# A nanobody interface on a fungal CENP-V/GFA domain

The starting design was a 115-residue nanobody that rested all three of its CDR loops on a CENP-V/GFA domain-containing protein from Dikarya. All structures and binding outcomes described here were computed, with none measured.

Target sequence: MAQGGCMCGNVRYTIEGDPVMQALCHCVDCRKITGSTYSTNSIYPESGFKVTQGTTKTHSKTADGGNTITSHFCPDCGSTMWREGPSFPGLKIVKTGTLDDVNALANAKPGAELYAPTRVSWVAAVEGAEQKQGMS

Starting nanobody: QVQLVESGGGLVQAGGSLRLSCAASGFTSGISYVAWYRQAPGKEREWVAAIVGGGSYTKYADSVKGRFTISRDNAKNTVYLQMNSLKPEDTAVYYCYVLQGGIYWGQGTQVTVSA

Structure prediction before any mutation:
């Protein structure tokens, strides 16, 4: 069982089970959400995901293809912890860096890089990861 | 090598039923997430239903809720979509979709519902 939360500790979550996929996303929205070159994601079935403390604020945006993507973040500190939407129904796209386990990122080698053509040129591709044009 | 093979499509009159199958092979572990998508001519691909884990968790698009049932046979690594009370607007190519360490799509199977 994994645990995680926001920077200030006001929002907490738990996750039962393993991720179905781990991915980097190079899209512009992920850059803005993270303030970084890409997001690091561990994708879990929603059935094992539980908010155990606090309440998130949300922001919804219509992505390419017309589907809504909703970001969940802490209203106090602004940490984005997961996203969800019709493009990944039944799933929580967890920002791996918000997991408590100090080894979470080391153990989260991505199987795919989404929006790979947008990767910043000085960031190397992850060896062995599928290089996707977009979300799929 | 991972393969997803859909079957069970065909021509059916409105009000009829079809059962789609998605046979998965080449995965080294049990499949955790399977979904059906569909694409009508001139439209974008849309999600229809999903089944998660051992099969106890299912989710449906509003347009098919109460008419379609997703299920799985874990021994056969096969996912089914039972489609009842079919309508002409259900006409589409139906695709199997798997998330298991990567993103996998089937080739699609045509469903045509005549008025």

Residues are numbered sequentially along each chain, without an antibody numbering scheme.

In CDR1, Ser32 touched the target's Val20, while Tyr33 lay against target Pro89 and Leu91 and hydrogen-bonded to the Pro89 backbone. Framework Trp47 met the same proline. In CDR2, Val52 touched target Pro45, Tyr57 lay along the Glu46–Ser47 helix and hydrogen-bonded to Glu46, and Lys59 formed a salt bridge with that glutamate. In CDR3, Leu99 covered target Val20 and Met21, Gly101 made a backbone-to-backbone hydrogen bond with Val20, and Ile103 reached Met21, Lys132 and Ser136.

A script chose the mutations, and each mutant was built on the running best and compared with it.

## The patch around target Val20 and Met21

With L99F, Q100K and I103F in CDR3, the nanobody was expected to be a much weaker binder. No reliable pose emerged. Binder Leu99 and Ile103 had both contacted target Met21, so two rigid rings may have crowded that surface, though the lysine's part could not be separated. The starting design was kept.

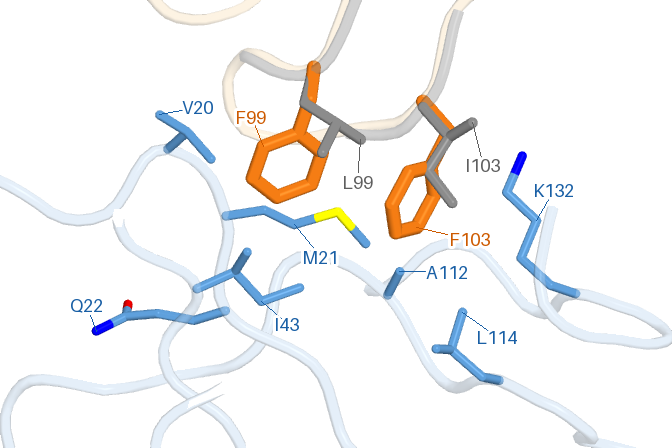
I103F and L99F laid onto the earlier pose near target Val20, Met21 and Lys132, with old side chains in gray, new ones in orange and target residues in blue. Each close-up shows one of several predicted models, with close polar atoms joined by dashes; the text goes by what most predictions agree on, which may be fewer bonds.

S32D, Y33S, Y57R and G101S together also gave an expected binder far weaker than the start, and were dropped. The mutant could not be placed with confidence. It had given up both tyrosines that combined ring packing with hydrogen bonds, one at target Pro89 and one at Glu46, a plausible cause of the decline.

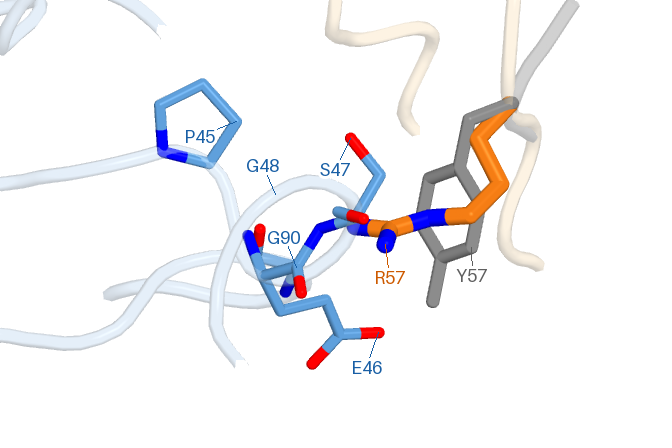
Y57R laid onto the earlier pose beside target Pro45, Glu46 and Ser47.

The mutant carrying S32K, Y33F and L99I was expected to be a much stronger binder and became the running best. Lys32 kept the contact with target Val20. Phe33, lacking a hydroxyl, lost the bond to the Pro89 backbone but added Val20 to its contacts with Pro89 and Leu91. Ile99 held target Val20 and Met21 and also reached Phe88.

In the framework, Tyr37 gained packing against target Pro89 and a bond to the Pro86 backbone, and Glu44 met target Gly66. Binder Gly101 lost its bond to Val20. Closer nonpolar packing seems to have outweighed the lost hydrogen bonds, although no single mutation could be credited.

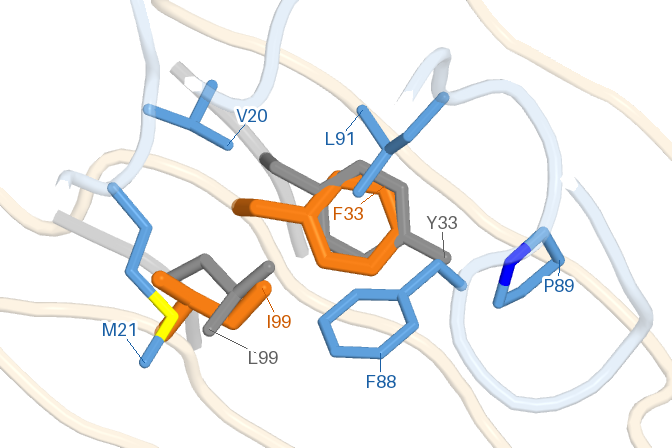
Y33F and L99I among target Val20, Met21, Phe88, Pro89 and Leu91.

A50S, I99L, G102L and I103S made for a much weaker expected binder and were not retained. Ser50, like alanine, only grazed target Pro89, and Leu102 picked up Glu130. However, Leu99 no longer reached target Phe88, and the small, polar Ser103 lost isoleucine's contacts with Met21, Phe88 and Ser136. The pose shifted, bringing a salt bridge from Lys32 to target Asp18 and restoring Gly101's bond to Val20. It also cost Phe33 its hold on Pro89, and Tyr37 its bonds to the Pro86 and Ser87 backbones. Thinning the hydrophobic contact probably unseated the nanobody.

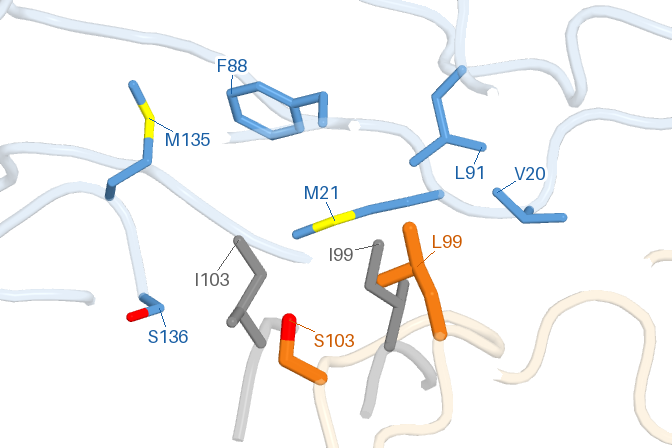
I99L and I103S near target Val20, Met21, Phe88 and Ser136.

After F33Y, G101R and G102A, the nanobody was expected to bind about as well as the running best, which stayed in place. Tyr33 kept the ring's packing and regained the bond to the target's Pro89 backbone. Arg101 reached the backbone of target Gly128, while Ala102 remained in only glancing contact. Two added hydrogen bonds thus brought no net gain.

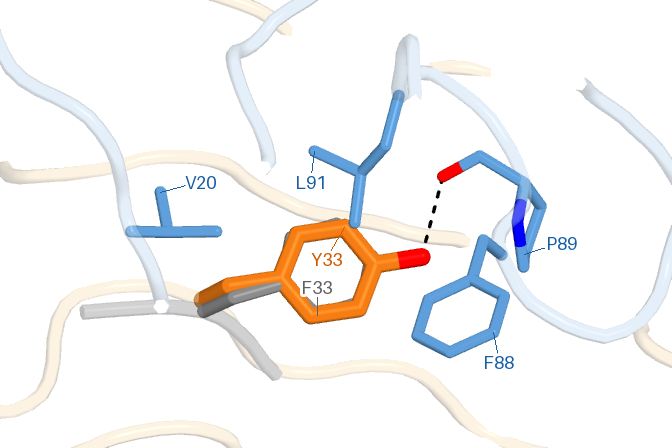
F33Y beside target Val20, Phe88, Pro89 and Leu91.

## The target's Glu46 helix and Glu130–Ser136 loop

A far weaker binder was expected from K32I, Y57L and G102W, which were discarded. There was no trustworthy pose to inspect. Leucine could not reproduce Tyr57's hydrogen bond to target Glu46, and tryptophan may have been too bulky where glycine had skirted target Met21, Glu130 and Lys132.

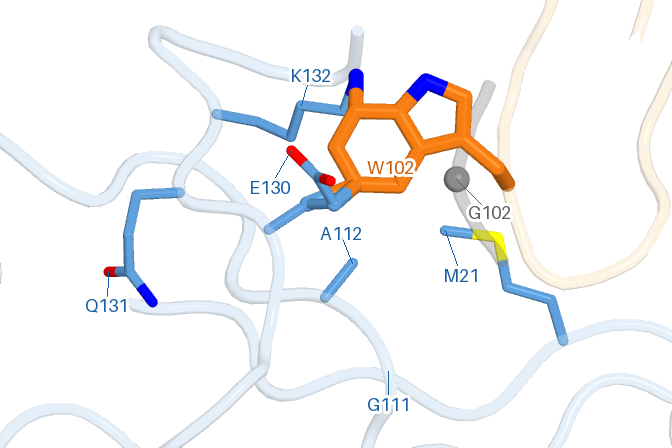
G102W near target Met21, Ala112, Glu130 and Lys132.

F33H, V52I and G102D yielded a mutant expected to be a weaker binder, and it was set aside. The more polar His33 kept target Val20 but lost Pro89 and Leu91, although Ile52 and Ile99 now touched Leu91. Asp102 formed a salt bridge with target Lys132 while sitting close to the like-charged Glu130, which may have cancelled the benefit. Gly101's bond to Val20 returned, but Lys32, Glu44 and Lys59 each lost packing against the target.

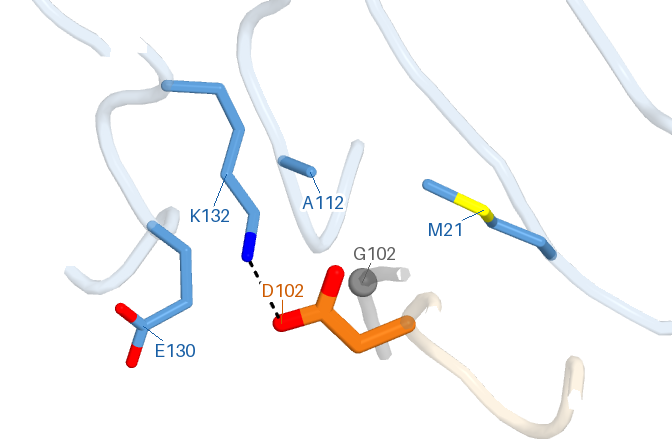
G102D near target Met21, Ala112, Glu130 and Lys132.

With Y57N, K59R and Y97R, the expected result was a much weaker binder, leaving the running best unchanged. Arg59 preserved the salt bridge to target Glu46, and Arg97 kept tyrosine's bond to the Ser87 backbone while adding one to Met135. The shorter Asn57, however, lost Glu46 and scarcely reached Ser47. Binder Phe33 also left target Val20, and Tyr37 left Pro89. New hydrogen bonds from Gly101 and Ile103 apparently could not replace this aromatic packing.

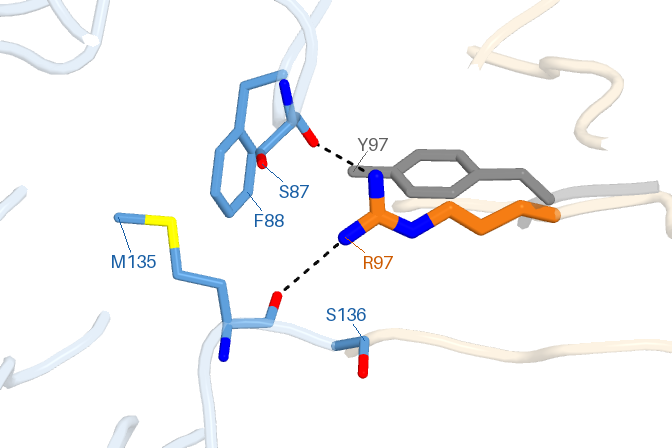
Y97R beside target Ser87, Phe88, Met135 and Ser136.

## CDR1 and the CDR3 tip

The combination of I31V, F33Y and I99L was expected to be a far weaker binder and went no further. Binder position 31 made no lasting contact with either side chain. Tyr33 bonded to the target's Pro89 backbone but retained packing only against Leu91, and Leu99 kept Val20 and Phe88 while losing Met21. Framework Tyr37 and Trp47 both lost contacts with target Pro86. Gly101's bond to Val20 reappeared, as in the starting design, suggesting that Tyr33 and Leu99 together encouraged a less favorable seating.

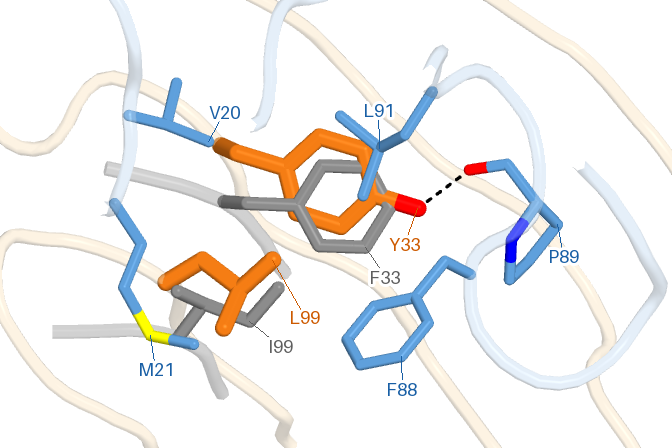
I99L and F33Y among target Val20, Met21, Phe88, Pro89 and Leu91.

S29G, G101R and G102A produced an expected stronger binder, and all three were carried forward. Position 29 stayed clear of the target. Arg101 hydrogen-bonded to the backbone of target Gly128, and Ala102 settled against Lys132, while Ile99 lost Phe88. A long hydrogen-bond donor beside a small methyl group seemed to suit this loop. The same pair had brought no gain alongside Tyr33, so keeping Phe33, adding Gly29, or both may have made the difference.

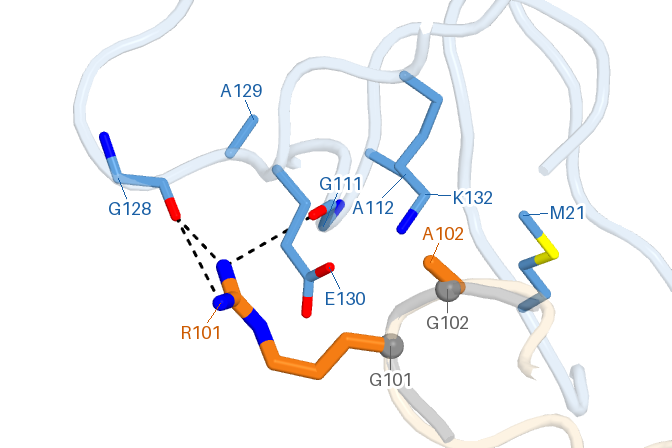
G101R and G102A near target Gly128, Ala129, Glu130 and Lys132.

Reverting three positions through K32S, F33Y and A102G gave a mutant expected to be a much weaker binder, so the reversions were dropped. Ser32 still touched target Val20, Tyr33 kept its packing and bonded to the Pro89 backbone, and Ile99 regained Phe88. But Gly102 lost the packing against target Lys132, Arg101 released Gly128, Trp105 lost its bond to Ser136, and Trp47 left Pro86. A more flexible CDR3 tip may have contributed.

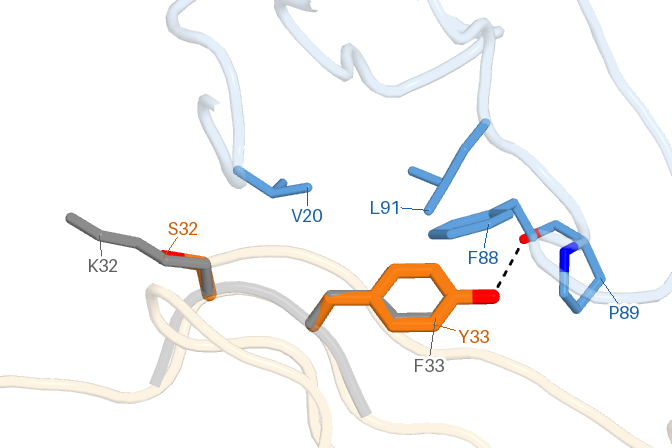
F33Y and K32S near target Val20, Pro89 and Leu91.

## CDR1 and CDR2 around target Pro89

The mutant with T28P, V34A, G55S and S56G was expected to be a stronger binder and took over as the running best. None of these positions contacted the target steadily, before or after. The only gain was that binder Ala50 now rested against target Pro89. The contacts explain little here, though proline and the relocated glycine may have altered loop shape.

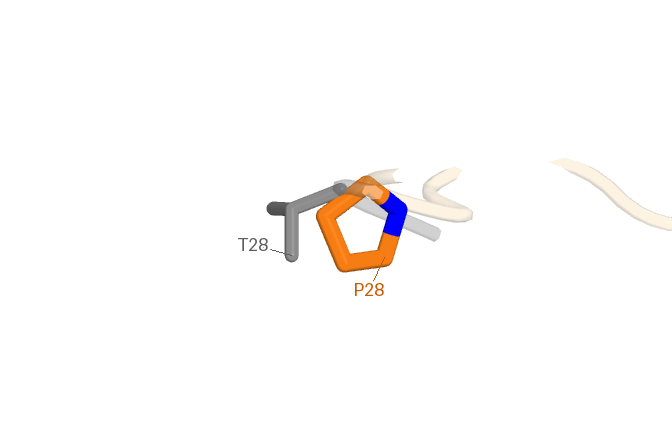
T28P, with no target residue close enough to be drawn.

K32W, A50W and Y57H were expected to make a far weaker binder and were not adopted. Trp32 touched target Val20, as lysine had, and Trp50 spread across Glu46, Pro89 and Gly90. His57 bonded to target Ser47 but lost Glu46. Although Tyr97 gained Pro89, Tyr37 lost its bond to Ser87, Trp47 left Pro86, and Lys59 lost its packing against Glu46. The large ring at binder position 50 may have displaced its neighbors.

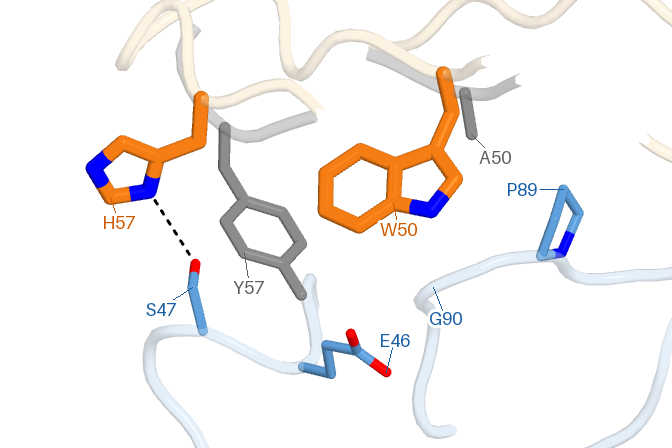
A50W and Y57H beside target Glu46, Ser47, Pro89 and Gly90.

A much weaker binder was likewise expected with F33K, A35V and Y57H, and the running best stood. No dependable pose was found. Lys33 put a charge where a ring had covered target Val20, Pro89 and Leu91, Val35 added bulk near Pro89, and Tyr57 was again removed. Any of these could have been responsible.

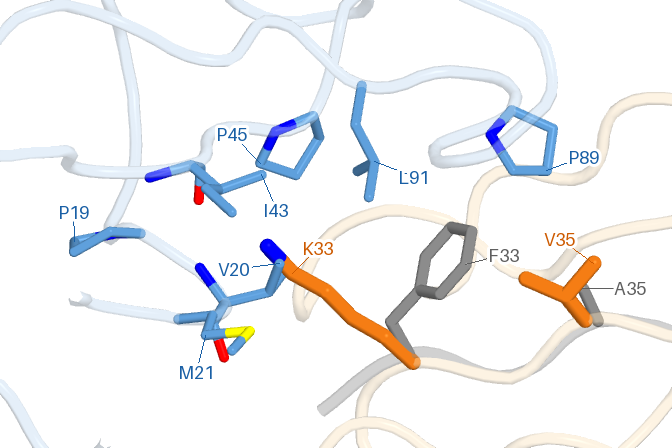
F33K and A35V laid onto the earlier pose near target Val20, Pro89 and Leu91.

## Polar side chains around the interface

With F33N, A102V and Y104R, the nanobody was expected to be a far weaker binder, and the mutations were left behind. Asn33 touched only target Val20, with Val52 and Ile99 taking up Leu91. Val102 contacted target Glu130 in place of Lys132. Arg104 exchanged tyrosine's packing and hydrogen bond at Glu130 for a salt bridge, but lay near the positive Lys132. Framework Tyr37 lost both Ser87 and Pro89. The missing ring and the charge repulsion probably both counted against it.

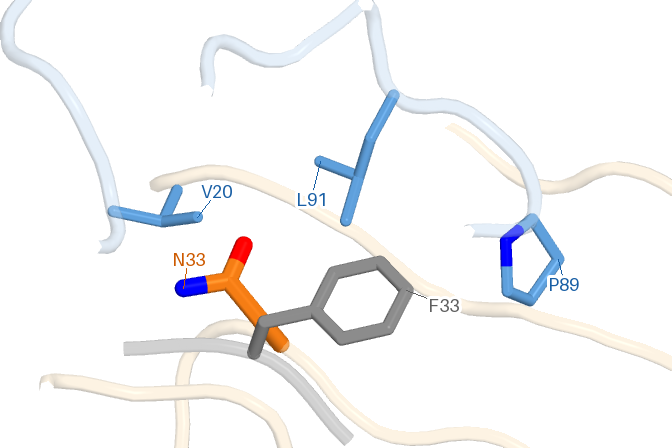
F33N beside target Val20, Pro89 and Leu91.

G54E, S55D and Q100E gave a binder expected to be weaker and were not kept. Glu54 made no steady contact, Asp55 brushed target Ser47, and Glu100 grazed Val20 as glutamine had. Binder Ala102 lost target Lys132. The contacts say little about the decline, although three new acids with no salt bridges may have been unfavorable.

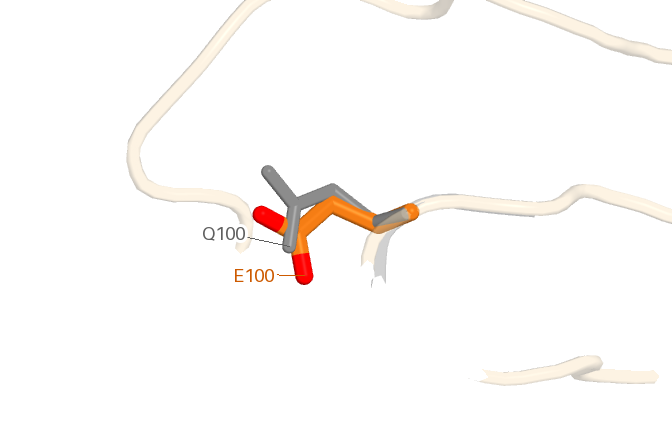
Q100E, with no target residue close enough to be drawn.

## What the predictions favor

The overall best design carried T28P, S29G, S32K, Y33F, V34A, G55S, S56G, L99I, G101R and G102A. It was expected to be a much stronger binder than the start, and its interface was modelled with confidence.

Final nanobody: QVQLVESGGGLVQAGGSLRLSCAASGFPGGIKFAAWYRQAPGKEREWVAAIVGGSGYTKYADSVKGRFTISRDNAKNTVYLQMNSLKPEDTAVYYCYVIQRAIYWGQGTQVTVSA

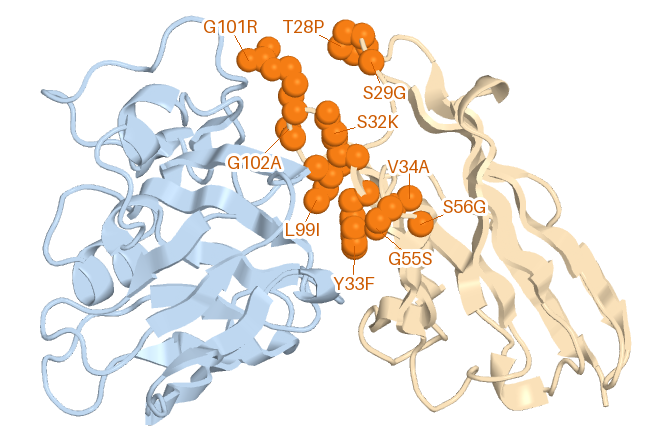
The final complex, with the target in pale blue, the binder in pale orange and side chains that differ from the start as orange spheres.

Because mutations always came in groups, preferences at single positions remain inferences. The predictions favored nonpolar coverage of target Val20, Met21, Phe88, Pro89 and Leu91, supplied by binder Phe33, Ile99 and Ile103, with Lys32 alongside Val20. Tyrosine at 33 appeared in one neutral mutant but never in an improved one. Binder Tyr37, Trp47, Tyr97 and a small Ala50 held the target's Pro86–Pro89 loop through packing and hydrogen bonds to its backbone.

At target Glu46, the predictions favored Tyr57 beside a positive residue at binder position 59, and every mutant that replaced this tyrosine was expected to be much weaker. Along the target's Gly128–Ser136 loop, they favored Arg101, a small Ala102, and the hydrogen-bonding rings of Tyr104 and Trp105.

They disfavored mutants with histidine, serine, asparagine or lysine at binder position 33, leucine or phenylalanine at 99, or added bulk at 50 or 102. Charges at 102 or 104 also fared poorly, perhaps because target Glu130 and Lys132 attracted and repelled them at once. New hydrogen bonds and salt bridges did not make up for lost packing at the hydrophobic center.